Side-chain changes in a minibinder against a DUF4288 domain-containing protein

The starting design is an 88-residue minibinder that sits against a DUF4288 domain-containing protein, pairing one of its strands with a target strand and laying a long helix alongside. All the structures and binding outcomes described here come from computation, and none has been measured.

Target sequence: MSDRLSLSIFTIEVDGKPTLAFEAKRYSEAEAICGDEELRAKLSLLKSGDVTICGDNALLDVRLARPDEAAFYRQAAEASQSNDDLLLVYLVELDGPEDQQTE

Starting binder: SRIRRHRFRLRDRDVEVRYDLDEPDGLRITVGPPPDDPGDRISQFRLRFYARVPAERLLGDPEAVERFFREVAAVGLVLRRRAAALRQ

Here is the predicted structure of the unmutated complex.
Amino acid sequence: MSDRLSLSIFTIEVDGKPTLAFEAKRYSEAEAICGDEELRAKLSLLKSGDVTICGDNALLDVRLARPDEAAFYRQAAEASQSNDDLLLVYLVELDGPEDQQTE
Amino acid sequence: SRIRRHRFRLRDRDVEVRYDLDEPDGLRITVGPPPDDPGDRISQFRLRFYARVPAERLLGDPEAVERFFREVAAVGLVLRRRAAALRQ
């Protein structure tokens, strides 16, 4: 670990809903991730409660994780054996595989 | 076995997804080359993610399960690629 501050945990909100948590060294890195157009495209393929977690016009914002979000992230991280890996935590339940393409 | 494995290509990376059906409240998925695989120099780091998914949905069609894992993993690869670019 560097002599600087350790990694911070950030949360991406989608339309105000906490959706993803991840570690980054600084806020500017987290902002660049949050603004990535490919990220939005990939998130749109996932659903929670039969609704995409990232709609076409969704607003994505990033902020430092709240205490409960950070605690959840750390619980998931305790199952990990290495700090060099990227850990991504979904803060919403995902619907999982779908059998049909049409409703 | 209660541990399941899926291997596939995601862009230019080999991916192995492992999960344990006895973990009812959460999936721990490791995405990255198997140990001792020197083939992916850019993603030598492993991508891990945690997601809550109803376990019964993972017992269905294997192709649907793999597609879901591809979608989940793709998000993490974007984050990793973006983070690496910012370190330039």
């Amino acid at each position: 670990m560097s002599d600087r501050l350790s990694l911070s945990i950030f949360t991406i909100e989608v339309d105000g809903k906490p959706t993803l948590a991840f570690e980054a060294k600084r806020y500017s890195e987290a902002e660049a991730i949050c603004g990535d157009e490919e990220l939005r495209a990939k998130l749109s393929l996932l659903k929670s409660g039969d609704v995409t977690i990232c709609g076409d016009n969704a607003l994505l914002d990033v902020r430092l994780a709240r205490p409960d979000e950070a605690a959840f992230y750390r619980q998931a991280a305790e199952a990990s054996q290495s700090n060099d890996d990227l850990l991504l935590v979904y803060l919403v339940e995902l619907d999982g595989p779908e059998d049909q393409q049409t409703e | 076995s209660r541990i399941r494995r899926h291997r596939f290509r995601l862009r230019d990376r080999d991916v192995e997804v492992r999960y344990d059906l006895d973990e009812p409240d959460g999936l721990r998925i490791t995405v990255g080359p198997p140990p001792d695989d020197p083939g992916d120099r850019i993603s030598q780091f492993r991508l891990r993610f945690y997601a809550r998914v109803p376990a019964e949905r993972l017992l269905g069609d294997p192709e649907a399960v793999e597609r879901f894992f591809r979608e989940v993993a793709a998000v993490g690869l974007v984050l990793r690629r973006r983070a690496a670019a910012l370190r330039q």

The binder's fourth strand, Arg46 to Ala51, makes backbone hydrogen bonds to target Leu86, Leu88 and Tyr90. The loop and first helix that follow reach the target loop running from Glu93 to Pro97. The binder's second helix starts beside that loop and travels along the target's helical face, from Leu46 down to Glu29. Each design is made from, and compared with, the best one so far, which I call the template.

The first design carries Arg48→Leu/Val65→Met. Binder Arg48 forms a salt bridge with target Asp85, hydrogen bonds to Ser80 and lies against Leu87, while binder Val65 touches target Pro97. Predicted binding is essentially unchanged, and the template stays. Leucine gives up the polar side-chain contacts but keeps the strand pairing, and methionine still meets target Pro97. The backbone at position 48 may matter more than its charge.

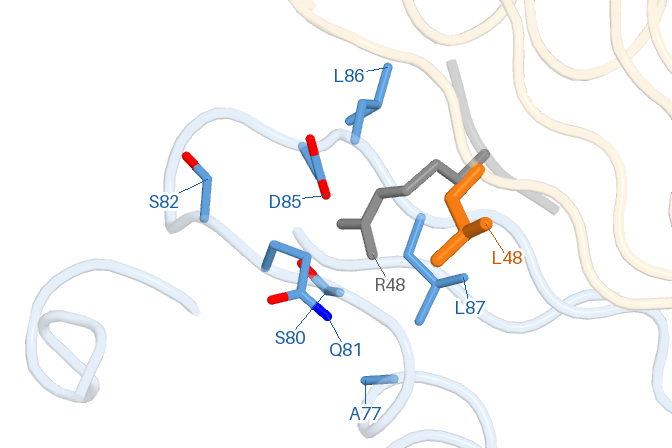
Arg48→Leu, with the old side chain in gray, the new one in orange, and target residues including Ser80, Asp85 and Leu87 in blue. Only one of the repeated predictions is pictured each time, with dashes for its possible hydrogen bonds; only those that persist from model to model count as bonds in the text.

Arg48→Asn/Ala64→Arg changes the same arginine along with an alanine that only grazes target Pro97 and Glu98. The pair is computed to be neutral. Binder Asn48 hydrogen bonds to target Asp85 with the strand pairing intact, and the new arginine reaches target Gln100, to no apparent net benefit.

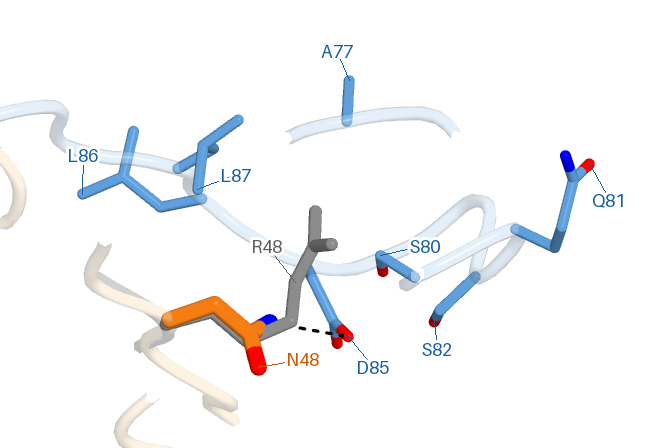
Arg48→Asn beside target Ser80, Asp85 and Leu87.

In Phe49→Tyr/Glu71→Gly, the original phenylalanine rests on target Leu88 and the glutamate on target Leu45. This design is expected to be a weaker binder. Tyrosine keeps the contact with target Leu88, but glycine loses target Leu45 and scarcely reaches Leu46. Glycine could loosen the helix, or the added hydroxyl could be unwelcome in a nonpolar spot; the two effects can't be separated here.

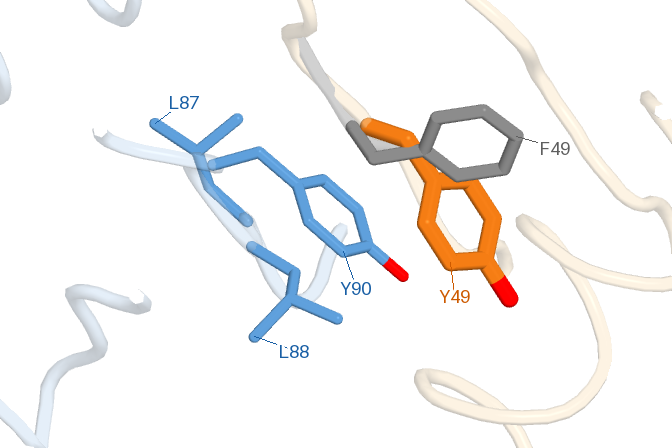
Phe49→Tyr with target Leu87, Leu88 and Tyr90.

Ala51→Ile/Arg57→Lys/Arg82→Leu spans the interface. The alanine sits against target Tyr90 and Leu94, binder Arg57 hydrogen bonds to the target backbone at Asp95 and Pro97, and binder Arg82 lies over target Ala32 and Ile33 while pairing with Asp36. Together the mutations are predicted to impair binding severely. The variant cannot be placed reliably on the target, so there are no new contacts to read. Crowding at position 51 and the loss of the arginines' polar bonds are both plausible causes.

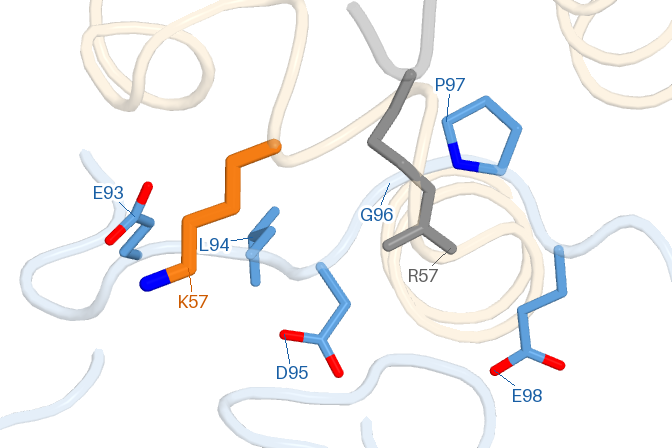
Arg57→Lys, with the variant laid onto the template's pose, near target Asp95, Gly96 and Pro97.

Arg28→Leu alters a residue on the binder's third strand that just brushes target Ala79. It makes no appreciable difference to predicted binding. The leucine finds no lasting partner on the target, as one might expect at the rim of an interface.

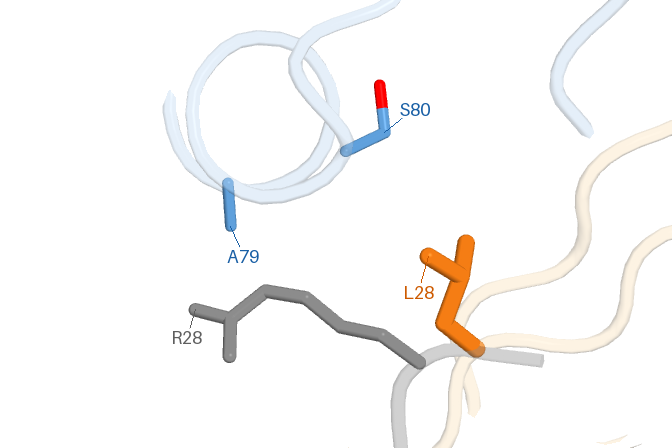
Arg28→Leu near target Ala79 and Ser80.

Arg28→Thr puts a small polar residue at that same site near target Ala79. Computed binding again stays level. Threonine makes no persistent contact either, which suggests that position 28 contributes little with any of these side chains.

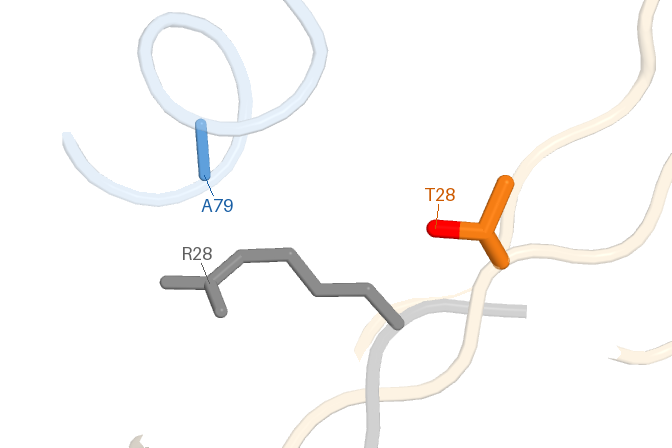
Arg28→Thr near target Ala79.

Val65→Leu/Glu71→Trp/Val75→Met enlarges side chains along the second helix. The first two positions touch target Pro97 and Leu45 respectively, and binder Val75 nestles among target Lys42, Leu43, Leu88 and Tyr90. The combination is computed to be unfavorable. Leucine stays on target Pro97 and tryptophan spreads over target Lys42, Leu45 and Leu46, but methionine trades target Leu88 and Tyr90 for Leu39. Binder Arg52 also loses its hydrogen bond to the backbone of target Leu91. Perhaps the extra bulk spoils a close fit where the target's helix meets its strand.

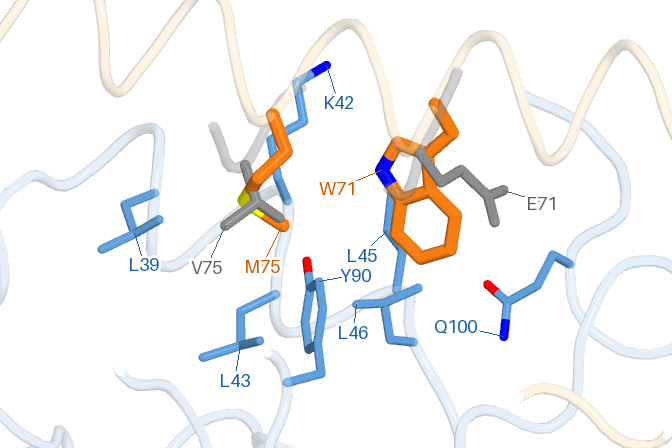
Val75→Met and Glu71→Trp among target Leu39, Lys42, Leu43, Leu45, Leu46 and Tyr90.

Phe45→Leu/Arg82→His/Leu86→Gln is likewise made on the starting design. Binder Phe45 is only marginally in touch with target Asp84 and Asp85, binder Arg82 has its salt bridge to target Asp36, and binder Leu86 lies on target Glu29 and Ala32. This set is predicted to improve binding and becomes the template. The new leucine settles against target Leu86. Histidine still covers target Ala32 and Ile33 and hydrogen bonds to Asp36, while glutamine keeps target Glu29 and adds a backbone hydrogen bond with Arg26. Nearby, binder Arg81 picks up a salt bridge to target Asp36. Better loop packing and a polar helix end facing a polar surface could both help, though no single mutation can take the credit.

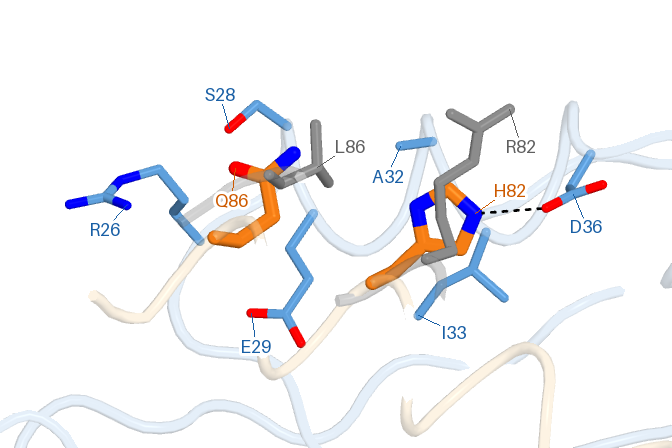
Arg82→His and Leu86→Gln facing target Arg26, Glu29, Ala32, Ile33 and Asp36.

On this template comes Pro54→Asn/Leu58→Phe/Val75→Met. The proline contacts target Glu93, the leucine target Pro97, and the valine its niche beside target Tyr90. The result is expected to be a much weaker binder. Asparagine has no stable contact, phenylalanine remains on target Pro97, and methionine again gains target Leu39 while losing Tyr90. The whole binder shifts, and its Arg46 loses the backbone pairing with target Leu86. Methionine at 75 is a recurring suspect, but removing a loop-stiffening proline may matter too.

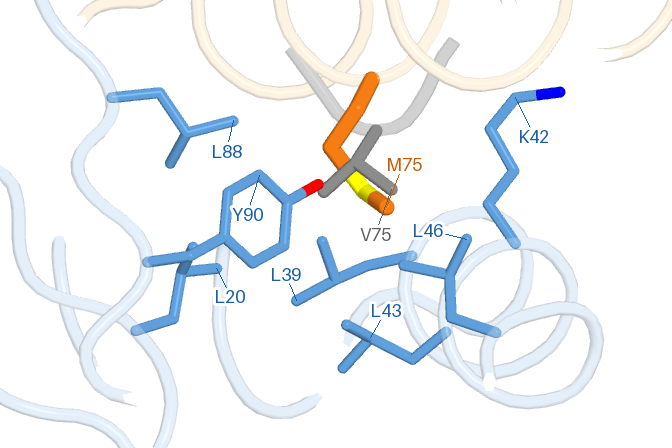
Val75→Met among target Leu39, Lys42, Leu43, Leu88 and Tyr90.

Arg48→Asn/Val78→Ile replaces the arginine lying along target Ser80, Asp85 and Leu87, and a valine touching target Asp36, Glu38 and Leu39. Binding is predicted to be about the same, so neither mutation is kept. Asparagine again hydrogen bonds to target Asp85, and isoleucine extends to target Lys42. There seems to be room for the extra methyl group but little reward for it.

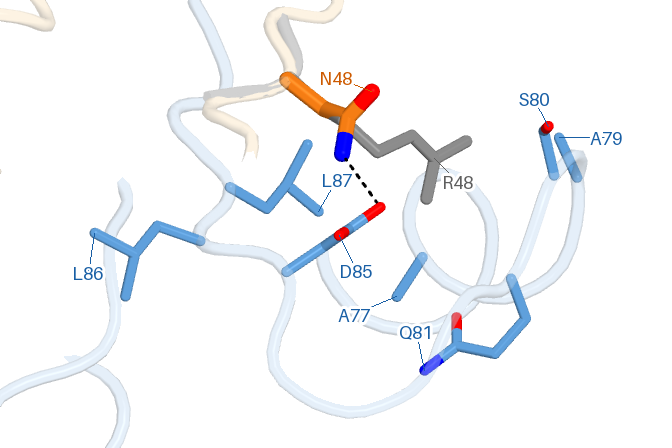
Arg48→Asn alongside target Ser80, Asp85, Leu86 and Leu87.

Next is Leu45→Val/Phe68→Leu/Gln86→Glu. In the template the leucine touches target Leu86, the phenylalanine ring lies across target Leu46, Leu94, Gly96 and Pro97, and the glutamine meets target Arg26 and Glu29. These mutations are computed to be unfavorable. Valine hardly reaches the target, and binder Leu68 retains only target Gly96 and Pro97. Glutamate gains a salt bridge to target Arg26 but sits close to the like charge of Glu29. Lost nonpolar packing is a likely cause, possibly compounded by repulsion.

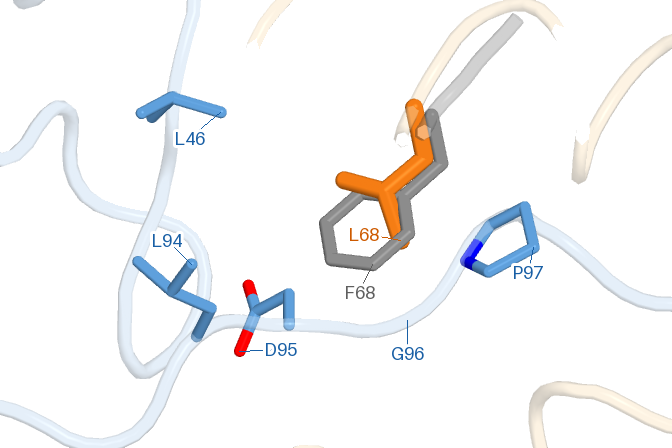
Phe68→Leu against target Leu46, Leu94, Gly96 and Pro97.

Phe49→Val changes only the strand residue that rests on target Leu88. The design is expected to be a stronger binder, and it takes over as the template. Although smaller, valine touches both Leu88 and Tyr90 of the target, and binder Val72 now reaches target Leu94. A β-branched residue suits a strand, and removing the ring probably lets the surfaces settle together.

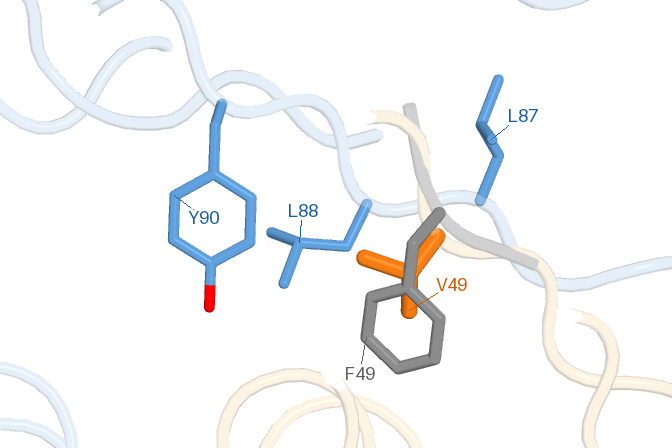
Phe49→Val with target Leu87, Leu88 and Tyr90.

Leu45→Phe/Phe68→Ser swaps out the leucine, which now contacts target Asp84 and Leu86, and the ring spanning target Leu46, Leu94, Gly96 and Pro97. The pair is predicted to impair binding. Phenylalanine at 45 holds no consistent contact, and serine keeps only target Pro97. Both sites lose packing, so either or both could be responsible.

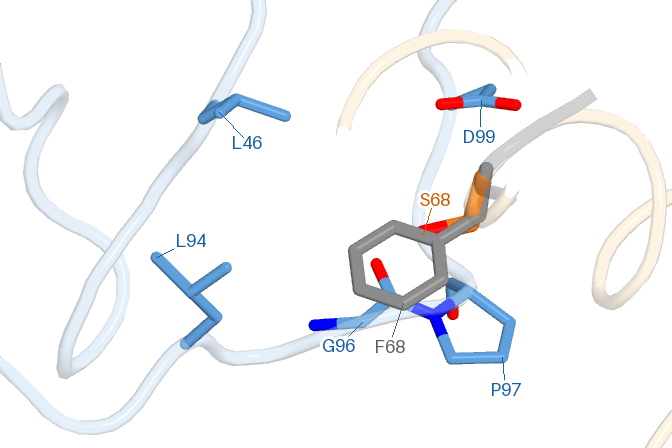
Phe68→Ser near target Leu46, Leu94, Gly96 and Pro97.

Asp37→Ala/Val49→Ile involves a loop aspartate with no regular target partner and the valine on target Leu88 and Tyr90. The change is computed to be favorable, and both mutations pass into the template. Isoleucine touches the same residues as valine, while alanine stays out of contact. Isoleucine may fill the space more fully, or losing a negative charge may help against an acidic target, but the contacts don't explain the gain.

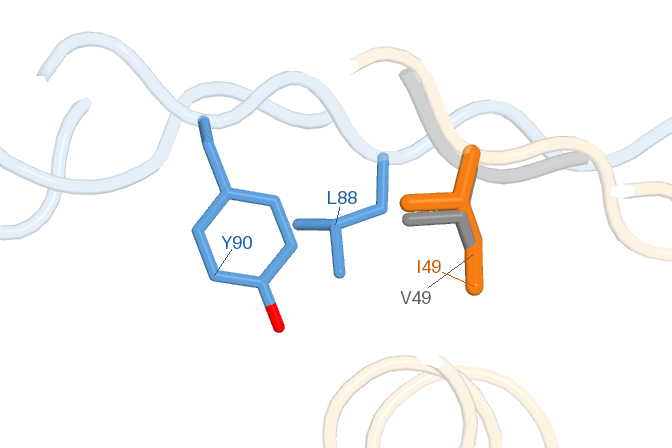
Val49→Ile against target Leu88 and Tyr90.

In Arg46→Leu/Phe68→Trp/Gln86→Asn, the arginine pairs through its backbone with target Leu86, the phenylalanine occupies its patch by target Pro97, and the glutamine touches target Glu29. Predicted binding holds steady and the template is retained. Leucine preserves the pairing, and asparagine stays on target Glu29. Tryptophan misses target Leu46 but covers Leu94, Gly96 and Pro97, so a different ring appears acceptable.

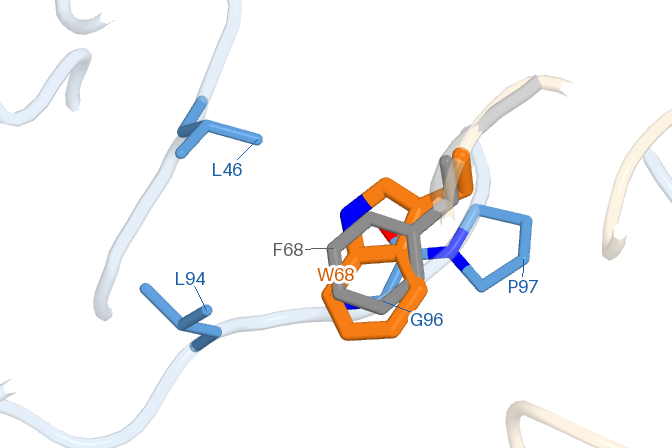
Phe68→Trp with target Leu46, Leu94, Gly96 and Pro97.

Arg41→His affects a binder loop residue that has no sustained contact with the target. It is computed to be neutral. Histidine merely skims target Asp3, presumably too lightly to matter.

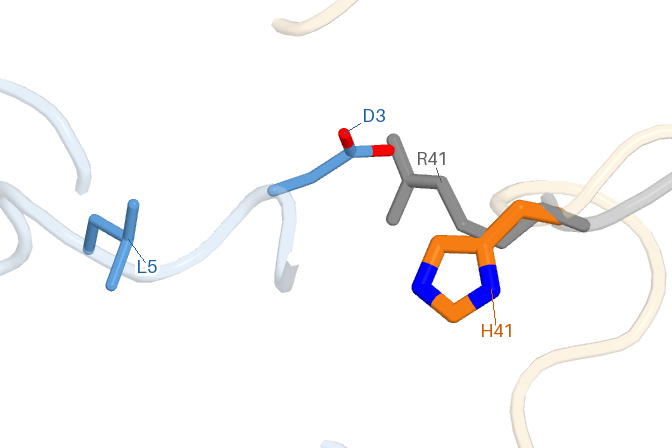
Arg41→His near target Asp3 and Leu5.

Phe68→His/Gln86→Ala returns to the ring beside target Pro97 and the glutamine on target Glu29. This design is expected to bind about as well as the template and is not carried forward. Alanine still touches target Glu29, and histidine, like tryptophan, keeps target Leu94, Gly96 and Pro97 without Leu46. Leucine and serine both lose target Leu94, which hints that the useful feature is a flat ring able to reach it.

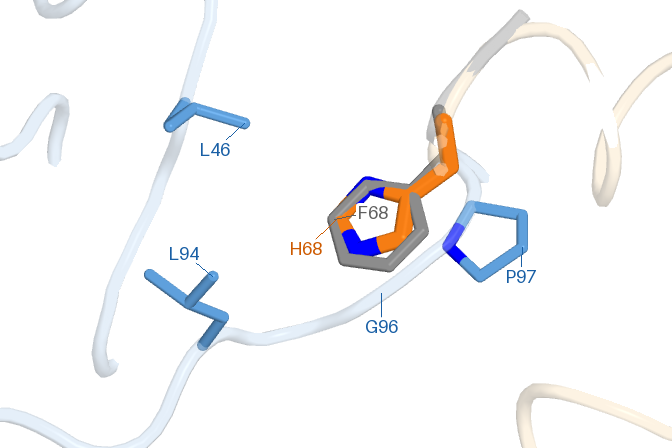
Phe68→His beside target Leu46, Leu94, Gly96 and Pro97.

Ala74→Glu places an acid where alanine touches target Lys42. No real change in binding is predicted. Glutamate lies against that lysine without forming a salt bridge and comes close to target Glu38, which loses its salt bridge to binder Arg11. Any attraction to the lysine may be offset by the neighboring acid.

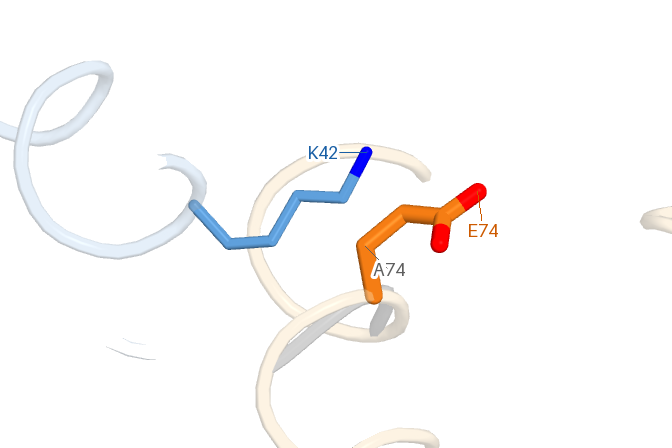
Ala74→Glu next to target Lys42.

The best design overall is the template produced by Asp37→Ala/Val49→Ile. Relative to the start it carries Asp37→Ala/Phe45→Leu/Phe49→Ile/Arg82→His/Leu86→Gln, and it is expected to be a much stronger binder, with a confidently modelled interface.

Final binder: SRIRRHRFRLRDRDVEVRYDLDEPDGLRITVGPPPDAPGDRISQLRLRIYARVPAERLLGDPEAVERFFREVAAVGLVLRRHAAAQRQ

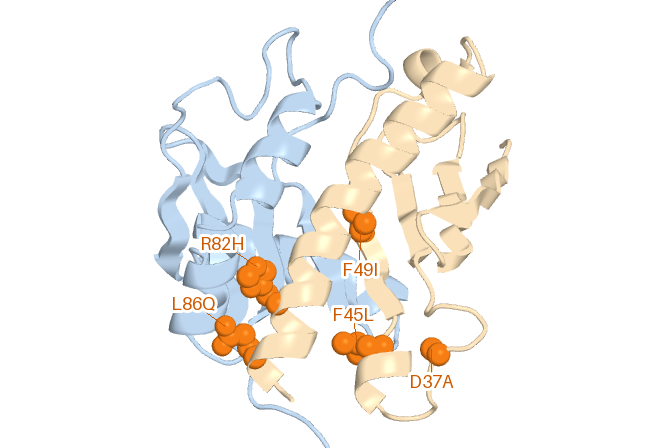
The whole final complex, with the target in pale blue, the binder in pale orange, and side chains that differ from the start as orange spheres.

For this target, the predictions favor a binder strand paired with target Leu86, Leu88 and Tyr90, backed by closely fitting nonpolar side chains. Binder position 49 does best with a β-branched aliphatic residue: valine is the one mutation predicted to help in isolation, and isoleucine appears in the best design. The other preferences rest on grouped mutations. They point to leucine at binder position 45 to reach target Leu86, a compact valine at 75 between the target's helix and strand, and an aromatic ring at 68 over target Leu94, Gly96 and Pro97. Toward the end of the binder's helix, the favored arrangement offers target Asp36 polar partners, with histidine at 82 and arginine at 81.

Binder positions 28, 41, 48 and 74 tolerate the substitutions tried, and 86 accepts several small or polar neutral residues. The predictions argue against combinations that put methionine at 75, leucine or serine at 68, or glycine at 71 together with tyrosine at 49. The largest predicted losses come with changing binder Ala51, Arg57 and Arg82 together, or Pro54, Leu58 and Val75 together, so added bulk near target Tyr90 and lost contacts along the target's Glu93 to Pro97 loop call for the most caution.